Side chain replacements in a minibinder against a thermonuclease family protein

The target was a thermonuclease family protein from a Bdellovibrionales bacterium.

Target sequence: MPFSRLLFCILISYFTLTHDVLANECSHEENNFKCVNFIENYDGDTITVNIPRVHHFFGKKVPIRVFGIDTPEKKSKDPCEKSKAQEAAKLTYELLSLAQNIELRNAERGKYFRIVADVYFDGNSLAEELMDRGLAVPYFGEEKPIVNWCR

Starting binder: ELERRMWRHLVRIALYGDTARISPEEAREYLRVLDERERELRESGEDPPDKPRQLEHRRNIMAYVREFAR

The predicted pose of the binder on its target:
Amino acid sequence: MPFSRLLFCILISYFTLTHDVLANECSHEENNFKCVNFIENYDGDTITVNIPRVHHFFGKKVPIRVFGIDTPEKKSKDPCEKSKAQEAAKLTYELLSLAQNIELRNAERGKYFRIVADVYFDGNSLAEELMDRGLAVPYFGEEKPIVNWCR
Amino acid sequence: ELERRMWRHLVRIALYGDTARISPEEAREYLRVLDERERELRESGEDPPDKPRQLEHRRNIMAYVREFAR
């Protein structure tokens, strides 16, 4: 009997702690949006999300450009680049669809007043995952690099 | 610059709701900037893959700001 009550108290404490952490972890900051909901993506570096618990004028169906990378072009005439573009889009979709926690960090306005941000999923950088698999290259908005996507 | 201040102002309103209202003068200036950026997107010759989504989101922001310009 004492062991069952001790285990019950431990479970209650654990449940309470995880509840508080989850509630606090979803608090937004001016340039950091937390607990973001993935909707869809067009390609590897261009996604659409909902930002919960912010005013509807801003947080609904928000187009995000992933900062710091460029992925292959889906409209490329090069069949190999087009194939790599499809692979990048699939990877982004799979990673973000399975993620339990998506966060936008360092969100800022970009060209045409769009939103550019670092995208994190379960503590991992989307940009880094794409680059690690040869599906993105570093890009910071300067002149587009010439990339041999296919060796 | 004005665009950076506008961005921060709108984000704070979206997040906190307790920031100062947009004055009619600010609203008119914000709409002018937003209109210019929308025109650039439509006319640039670039074809970002999410262009319709960008236009929709921009128009949601502009509709909100417009309520303060009256």
């Amino acid at each position: 009997m004492p062991f069952s009550r001790l285990l019950f108290c431990i479970l209650i404490s654990y449940f309470t702690l995880t509840h508080d952490v989850l509630a606090n972890e979803c608090s937004h900051e001016e340039n950091n949006f937390k607990c973001v909901n993935f909707i869809e993506n067009y390609d590897g570096d261009t996604i659409t999300v909902n930002i919960p618990r912010v005013h509807h004028f801003f947080g609904k169906k928000v187009p995000i450009r992933v900062f710091g990378i460029d992925t292959p072009e889906k409209k490329s005439k090069d069949p190999c680049e087009k194939s790599k573009a499809q692979e990048a889009a699939k990877l982004t979709y799979e990673l973000l669809s399975l993620a339990q926690n998506i966060e936008l960090r360092n969100a800022e306005r970009g060209k045409y007043f769009r939103i550019v941000a670092d995208v994190y999923f379960d503590g991992n950088s989307l940009a880094e995952e794409l680059m690690d698999r040869g599906l993105a290259v570093p890009y910071f908005g300067e002149e587009k690099p010439i990339v041999n996507w296919c060796r | 610059e004005l665009e950076r201040r506008m961005w921060r102002h709108l984000v704070r309103i979206a997040l906190y709701g307790d920031t100062a209202r947009i004055s009619p003068e600010e609203a008119r200036e914000y709409l002018r900037v937003l209109d210019e950026r929308e025109r650039e997107l439509r006319e640039s010759g670039e074809d970002p893959p999410d262009k319709p989504r960008q236009l929709e989101h921009r128009r949601n922001i502009m509709a909100y700001v417009r309520e303060f310009a009256r």

All structures and binding changes here were predicted by computation, and none were observed experimentally.

Due to the binder replacements Leu34 to Phe and Arg53 to Phe, the predicted interaction was essentially undisturbed. Position 34 still lay against target Phe113. Position 53, in helix 3, gave up its salt bridge with target Glu40 but settled against target Tyr42, Thr46 and Pro63, possibly an even trade. The starting design remained the running best.

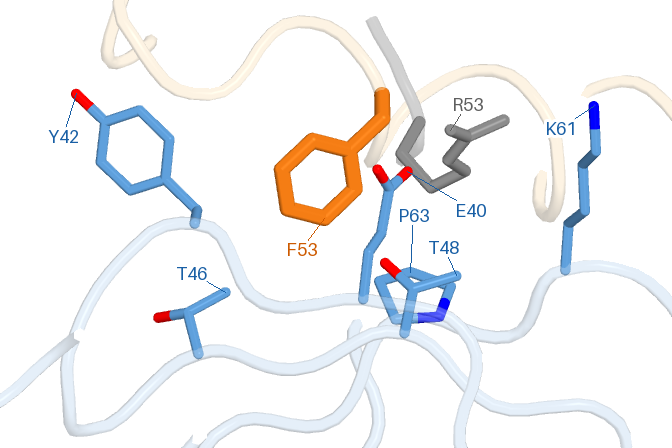
Binder Arg53 to Phe near target Glu40, Tyr42 and Pro63, with the old side chain gray, the new one orange and target residues blue. These views use one predicted model apiece and draw its polar contacts as dashes; the description keeps to bonds found in a majority of the models.

Tyr16 to Ile with Arg37 to Trp yielded a binder predicted to grip less firmly than the running best. Position 16 had only grazed the target. Trp37 kept target Tyr112 and Phe113 and added Arg109, but binder Arg12 lost its packing against target Glu30, so the bulkier ring may have come at a cost elsewhere.

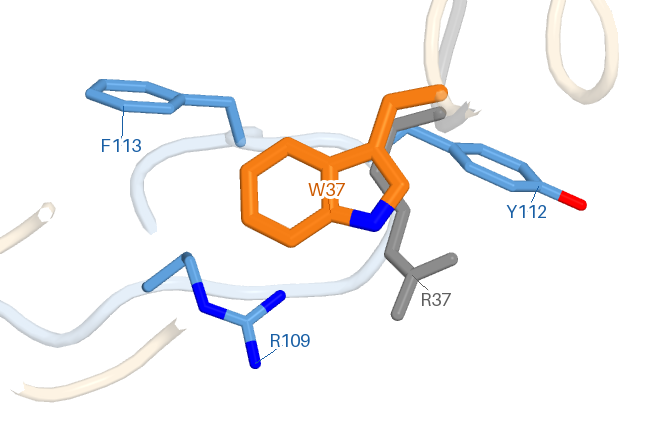
Binder Arg37 to Trp beside target Arg109, Tyr112 and Phe113.

Trp7 to Phe with Glu46 to Leu was worth a look, because it improved predicted binding. In helix 1, the smaller ring kept tryptophan's partners, target Phe58, Glu108, Arg109, Phe113 and Ile115, suggesting that phenylalanine was enough for this largely hydrophobic site. Loop residue 46 lost its salt bridge to target Lys111 and hydrogen bond to Tyr112, so the contacts don't explain the gain. This candidate became the running best.

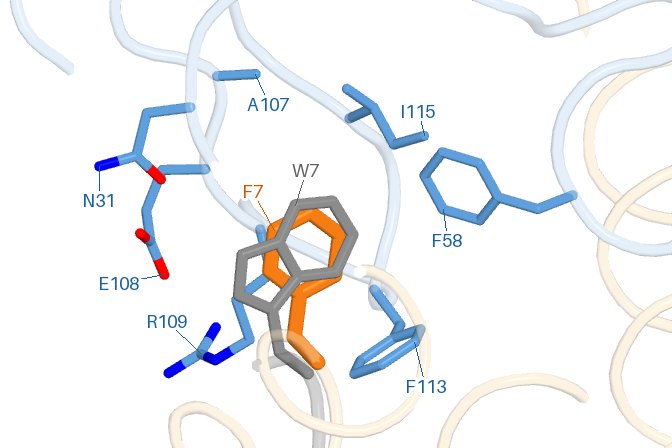
Binder Trp7 to Phe among target Phe58, Arg109, Phe113 and Ile115.

I'd call Ala14 to Asp with Asn60 to Asp a heavy loser for predicted binding. Ala14 had nestled against target Phe57 and Phe58, making a backbone-to-backbone hydrogen bond with His55. Asp14 still bonded to the His55 backbone but left both rings, probably a poor home for a charge. Position 60 stayed against target Phe57.

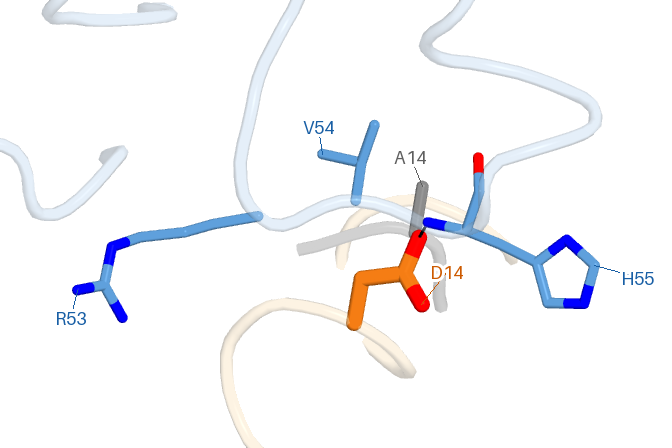
Binder Ala14 to Asp near target Val54 and His55, with the old binder laid onto the new pose.

With Pro48 to Glu and Arg53 to Gly, the modelled interaction was about as strong as before. Glycine gave up nearly all of the arginine's contacts, while loop residue 48 moved from target Tyr112 to a salt bridge with Arg114, which may have compensated. The running best stayed.

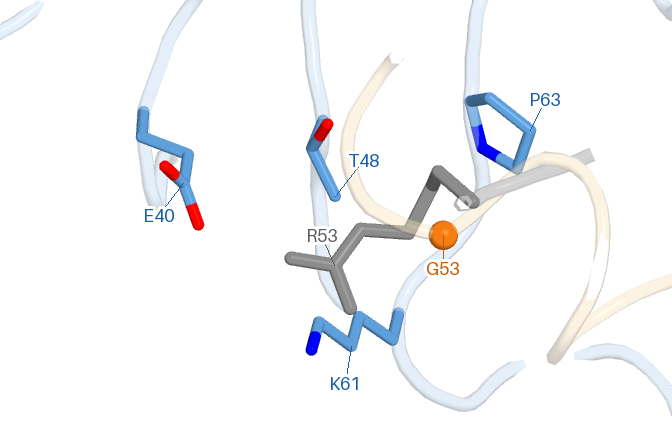
Binder Arg53 to Gly near target Glu40, Thr48, Lys61 and Pro63.

Glu40 to Ser with Arg53 to Glu yielded a binder expected to hold the target less firmly than the running best. Binder Ser40 still touched target Tyr112. Glu53 lost the salt bridge to the target's own Glu40 and only brushed its Thr48 and Lys61. Since glycine had been tolerated without that bridge, its loss seemed an incomplete explanation.

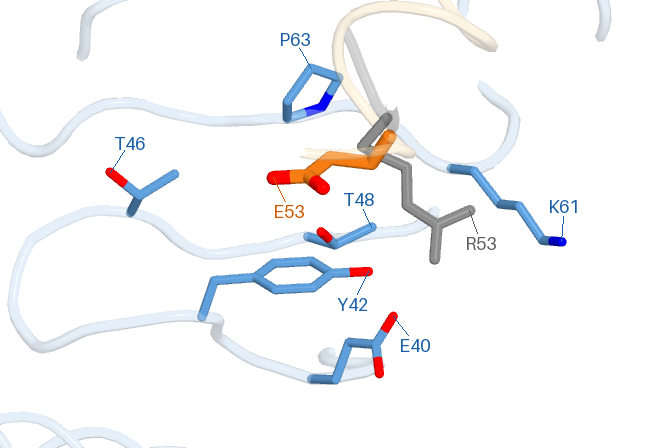
Binder Arg53 to Glu near target Glu40, Thr48 and Lys61.

Leu15 to Tyr with Glu40 to Tyr deserved a look, because it severely impaired predicted binding. Leu15 had rested against target His28, Glu30 and Phe33, and binder Glu40 against target Tyr112. This candidate could not be placed reliably on the target, so crowding by either new ring was only a guess.

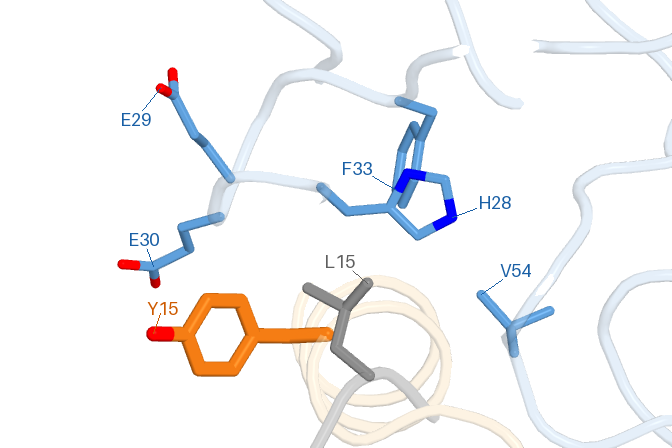
Binder Leu15 to Tyr near target His28, Glu30 and Phe33.

I'd call Glu25 to Ala with His57 to Arg a big loser for modelled binding. Position 25 had no lasting target contact either way. Arg57 kept histidine's hydrogen bond to the target Phe58 backbone and its packing against Phe58, Val62 and Pro63. Binder Arg37, Glu40 and Ser44 all came away from target Tyr112, but the replaced residues' own contacts didn't explain the drop.

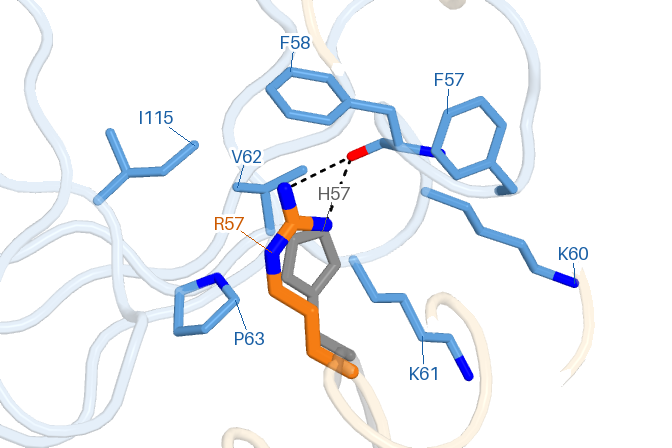
Binder His57 to Arg beside target Phe58, Val62 and Pro63.

Due to Pro48 to Leu and Tyr64 to Asp, the predicted interaction was badly undermined. Leu48 kept proline's contact with target Tyr112. Tyr64, in helix 3, had covered target His55 and Phe57, whereas Asp64 reached only Phe57, which binder Leu10 also left. A short, charged side chain was probably a poor cover for that aromatic patch.

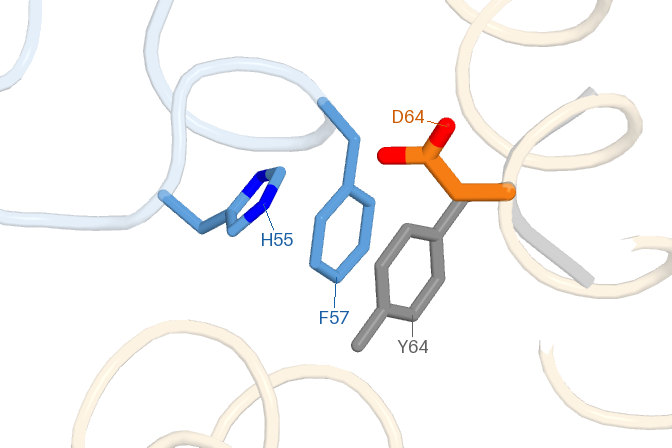
Binder Tyr64 to Asp beside target His55 and Phe57.

Arg4 to Asp with Arg58 to Leu yielded a binder predicted to grip more firmly than the running best. Arg4 had hardly reached target Arg109, while the oppositely charged Asp4 formed a salt bridge with it. Leu58 gave up hydrogen bonds to the target Tyr112 and Phe113 backbone but kept a hydrophobic contact with Phe113, whose backbone binder His57 now bonded to. Either replacement could have helped, and both entered the running best.

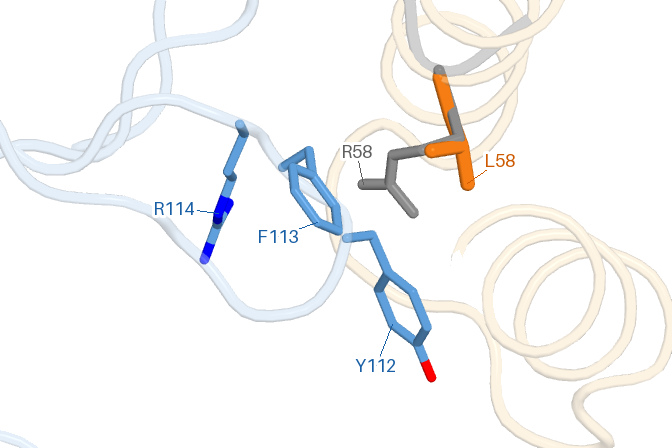
Binder Arg58 to Leu beside target Tyr112, Phe113 and Arg114.

Arg32 to Ala with His57 to Arg was worth a look, because it hardly moved predicted binding. Position 32 stayed off the interface. Arg57 kept target Pro63 and the bond to the Phe113 backbone, adding another to the Phe58 backbone. The earlier drop with Arg57 may therefore have depended on Ala25 or on the older design. Neither replacement was kept.

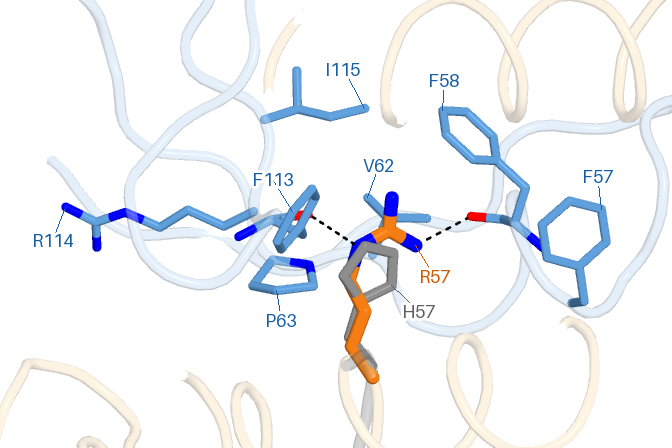
Binder His57 to Arg near target Phe58, Pro63 and Phe113.

I'd call Arg37 to Lys with Arg53 to Asp neutral for predicted binding. Lys37, still long and positive, lay against target Tyr112 and added Phe113. Asp53 sat near the like charge of target Glu40 but hydrogen-bonded to Tyr42 and Thr48, perhaps offsetting the lost salt bridge. The running best was unchanged.

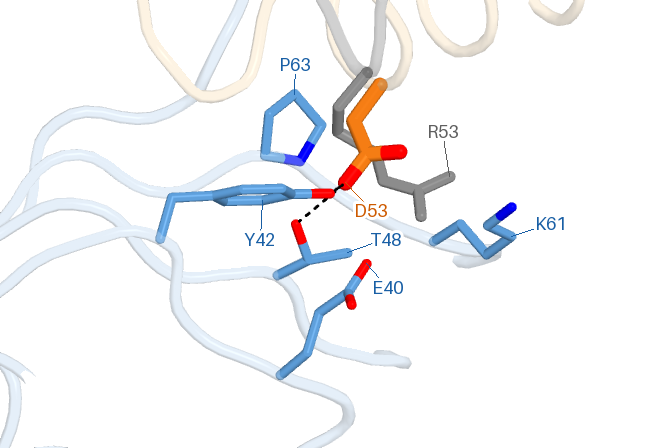
Binder Arg53 to Asp near target Glu40, Tyr42 and Thr48.

Due to Phe7 to Met and Arg53 to Ala, the computed interaction was undermined. Met7 kept target Arg109 and Phe113 but lost Phe58 and Glu108, and binder Asp4's salt bridge disappeared. Ala53 only skimmed the target. Given the earlier tolerance at 53, losing the ring at 7 seemed the likelier cause.

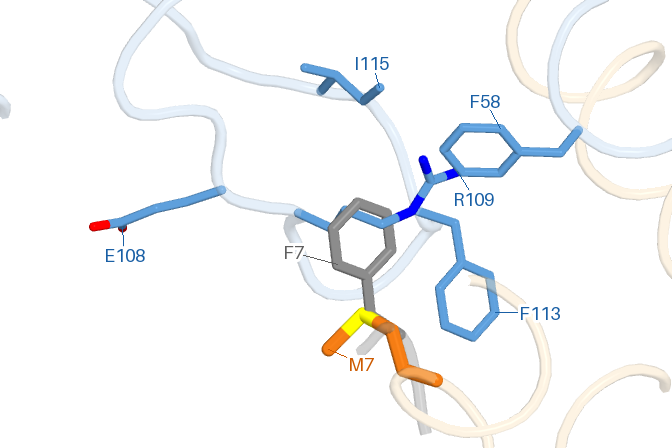
Binder Phe7 to Met among target Phe58, Glu108, Arg109 and Phe113.

Arg8 to Thr with Leu15 to Asn yielded a binder modelled to grip less firmly than the running best. Position 8 was marginal before and after. Polar Asn15 lost leucine's packing against target His28 and Glu30, and binder Val11 and Arg12 also slipped off Glu30, suggesting that leucine helped seat this stretch of helix 1.

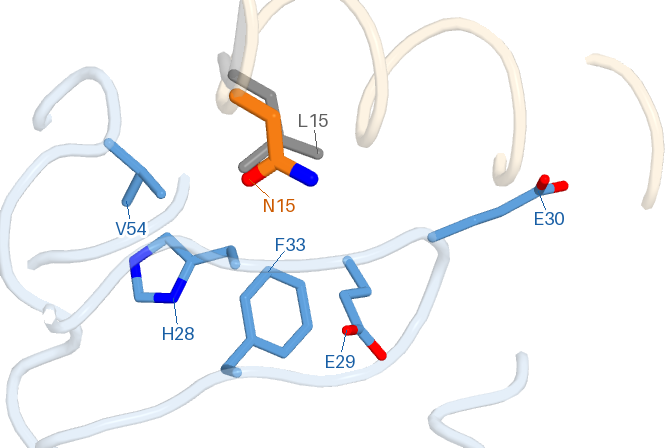
Binder Leu15 to Asn near target His28, Glu30 and Phe33.

Ala14 to Leu with His57 to Thr merited a look, because it sharply impaired predicted binding. Leu14 kept the backbone bond to target His55 but lost Phe57, as did binder Leu10, perhaps because the larger side chain pushed the surfaces apart. The shorter Thr57 lost the bond to the target Phe113 backbone and scarcely reached Pro63.

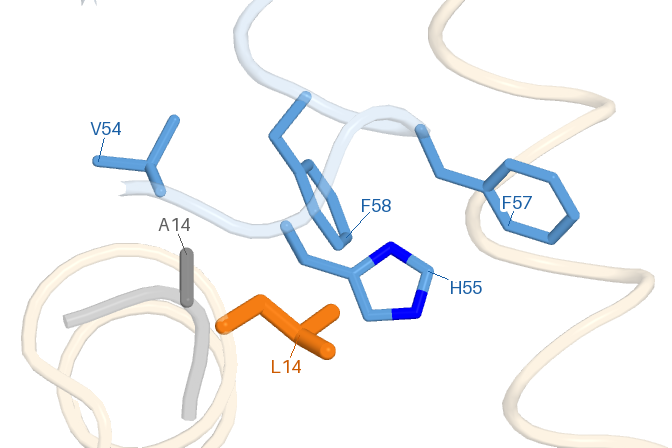
Binder Ala14 to Leu beside target His55, Phe57 and Phe58.

I'd call Arg8 to His with Ala14 to Tyr a major loser for predicted binding. Position 8 went from a glancing contact to no steady one. Tyr14 kept only target Phe58, losing Phe57 and the His55 backbone bond, and binder Phe7 came off Phe58. As with aspartate and leucine, the site seemed too tight for more than alanine.

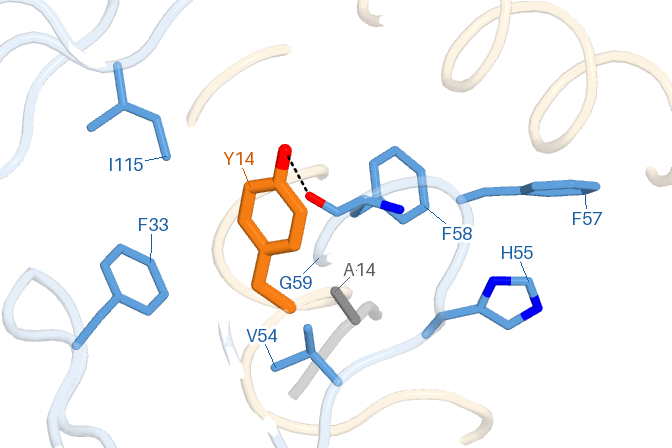
Binder Ala14 to Tyr near target His55, Phe57 and Phe58.

The overall best design carried Arg4 to Asp, Trp7 to Phe, Glu46 to Leu and Arg58 to Leu. It was predicted to bind better than the start, with a confidently modelled interface.

Final binder: ELEDRMFRHLVRIALYGDTARISPEEAREYLRVLDERERELRESGLDPPDKPRQLEHLRNIMAYVREFAR

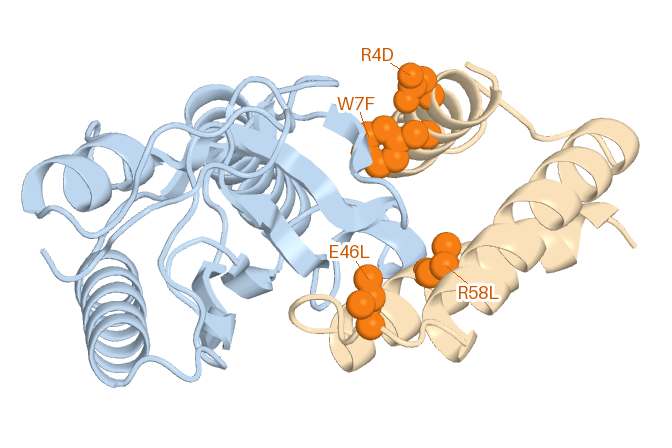
The whole final complex, with the target pale blue, the binder pale orange and side chains that differ from the start as orange spheres.

Every candidate paired its replacements, so these preferences were inferred rather than isolated. The predictions favored covering target Phe57, Phe58 and Phe113 with mostly hydrophobic binder side chains: an aromatic ring at 7, a tiny alanine at 14, leucine at 58 and tyrosine at 64. They also favored Leu15 against target His28 and Glu30, an acid at 4 facing target Arg109, and a residue at 57 able to hydrogen-bond to the target backbone. Binder position 53 tolerated very different side chains, and the salt bridge from 46 appeared dispensable. The things to avoid were bulk or charge at 14, tyrosine or asparagine at 15, methionine at 7 and aspartate at 64.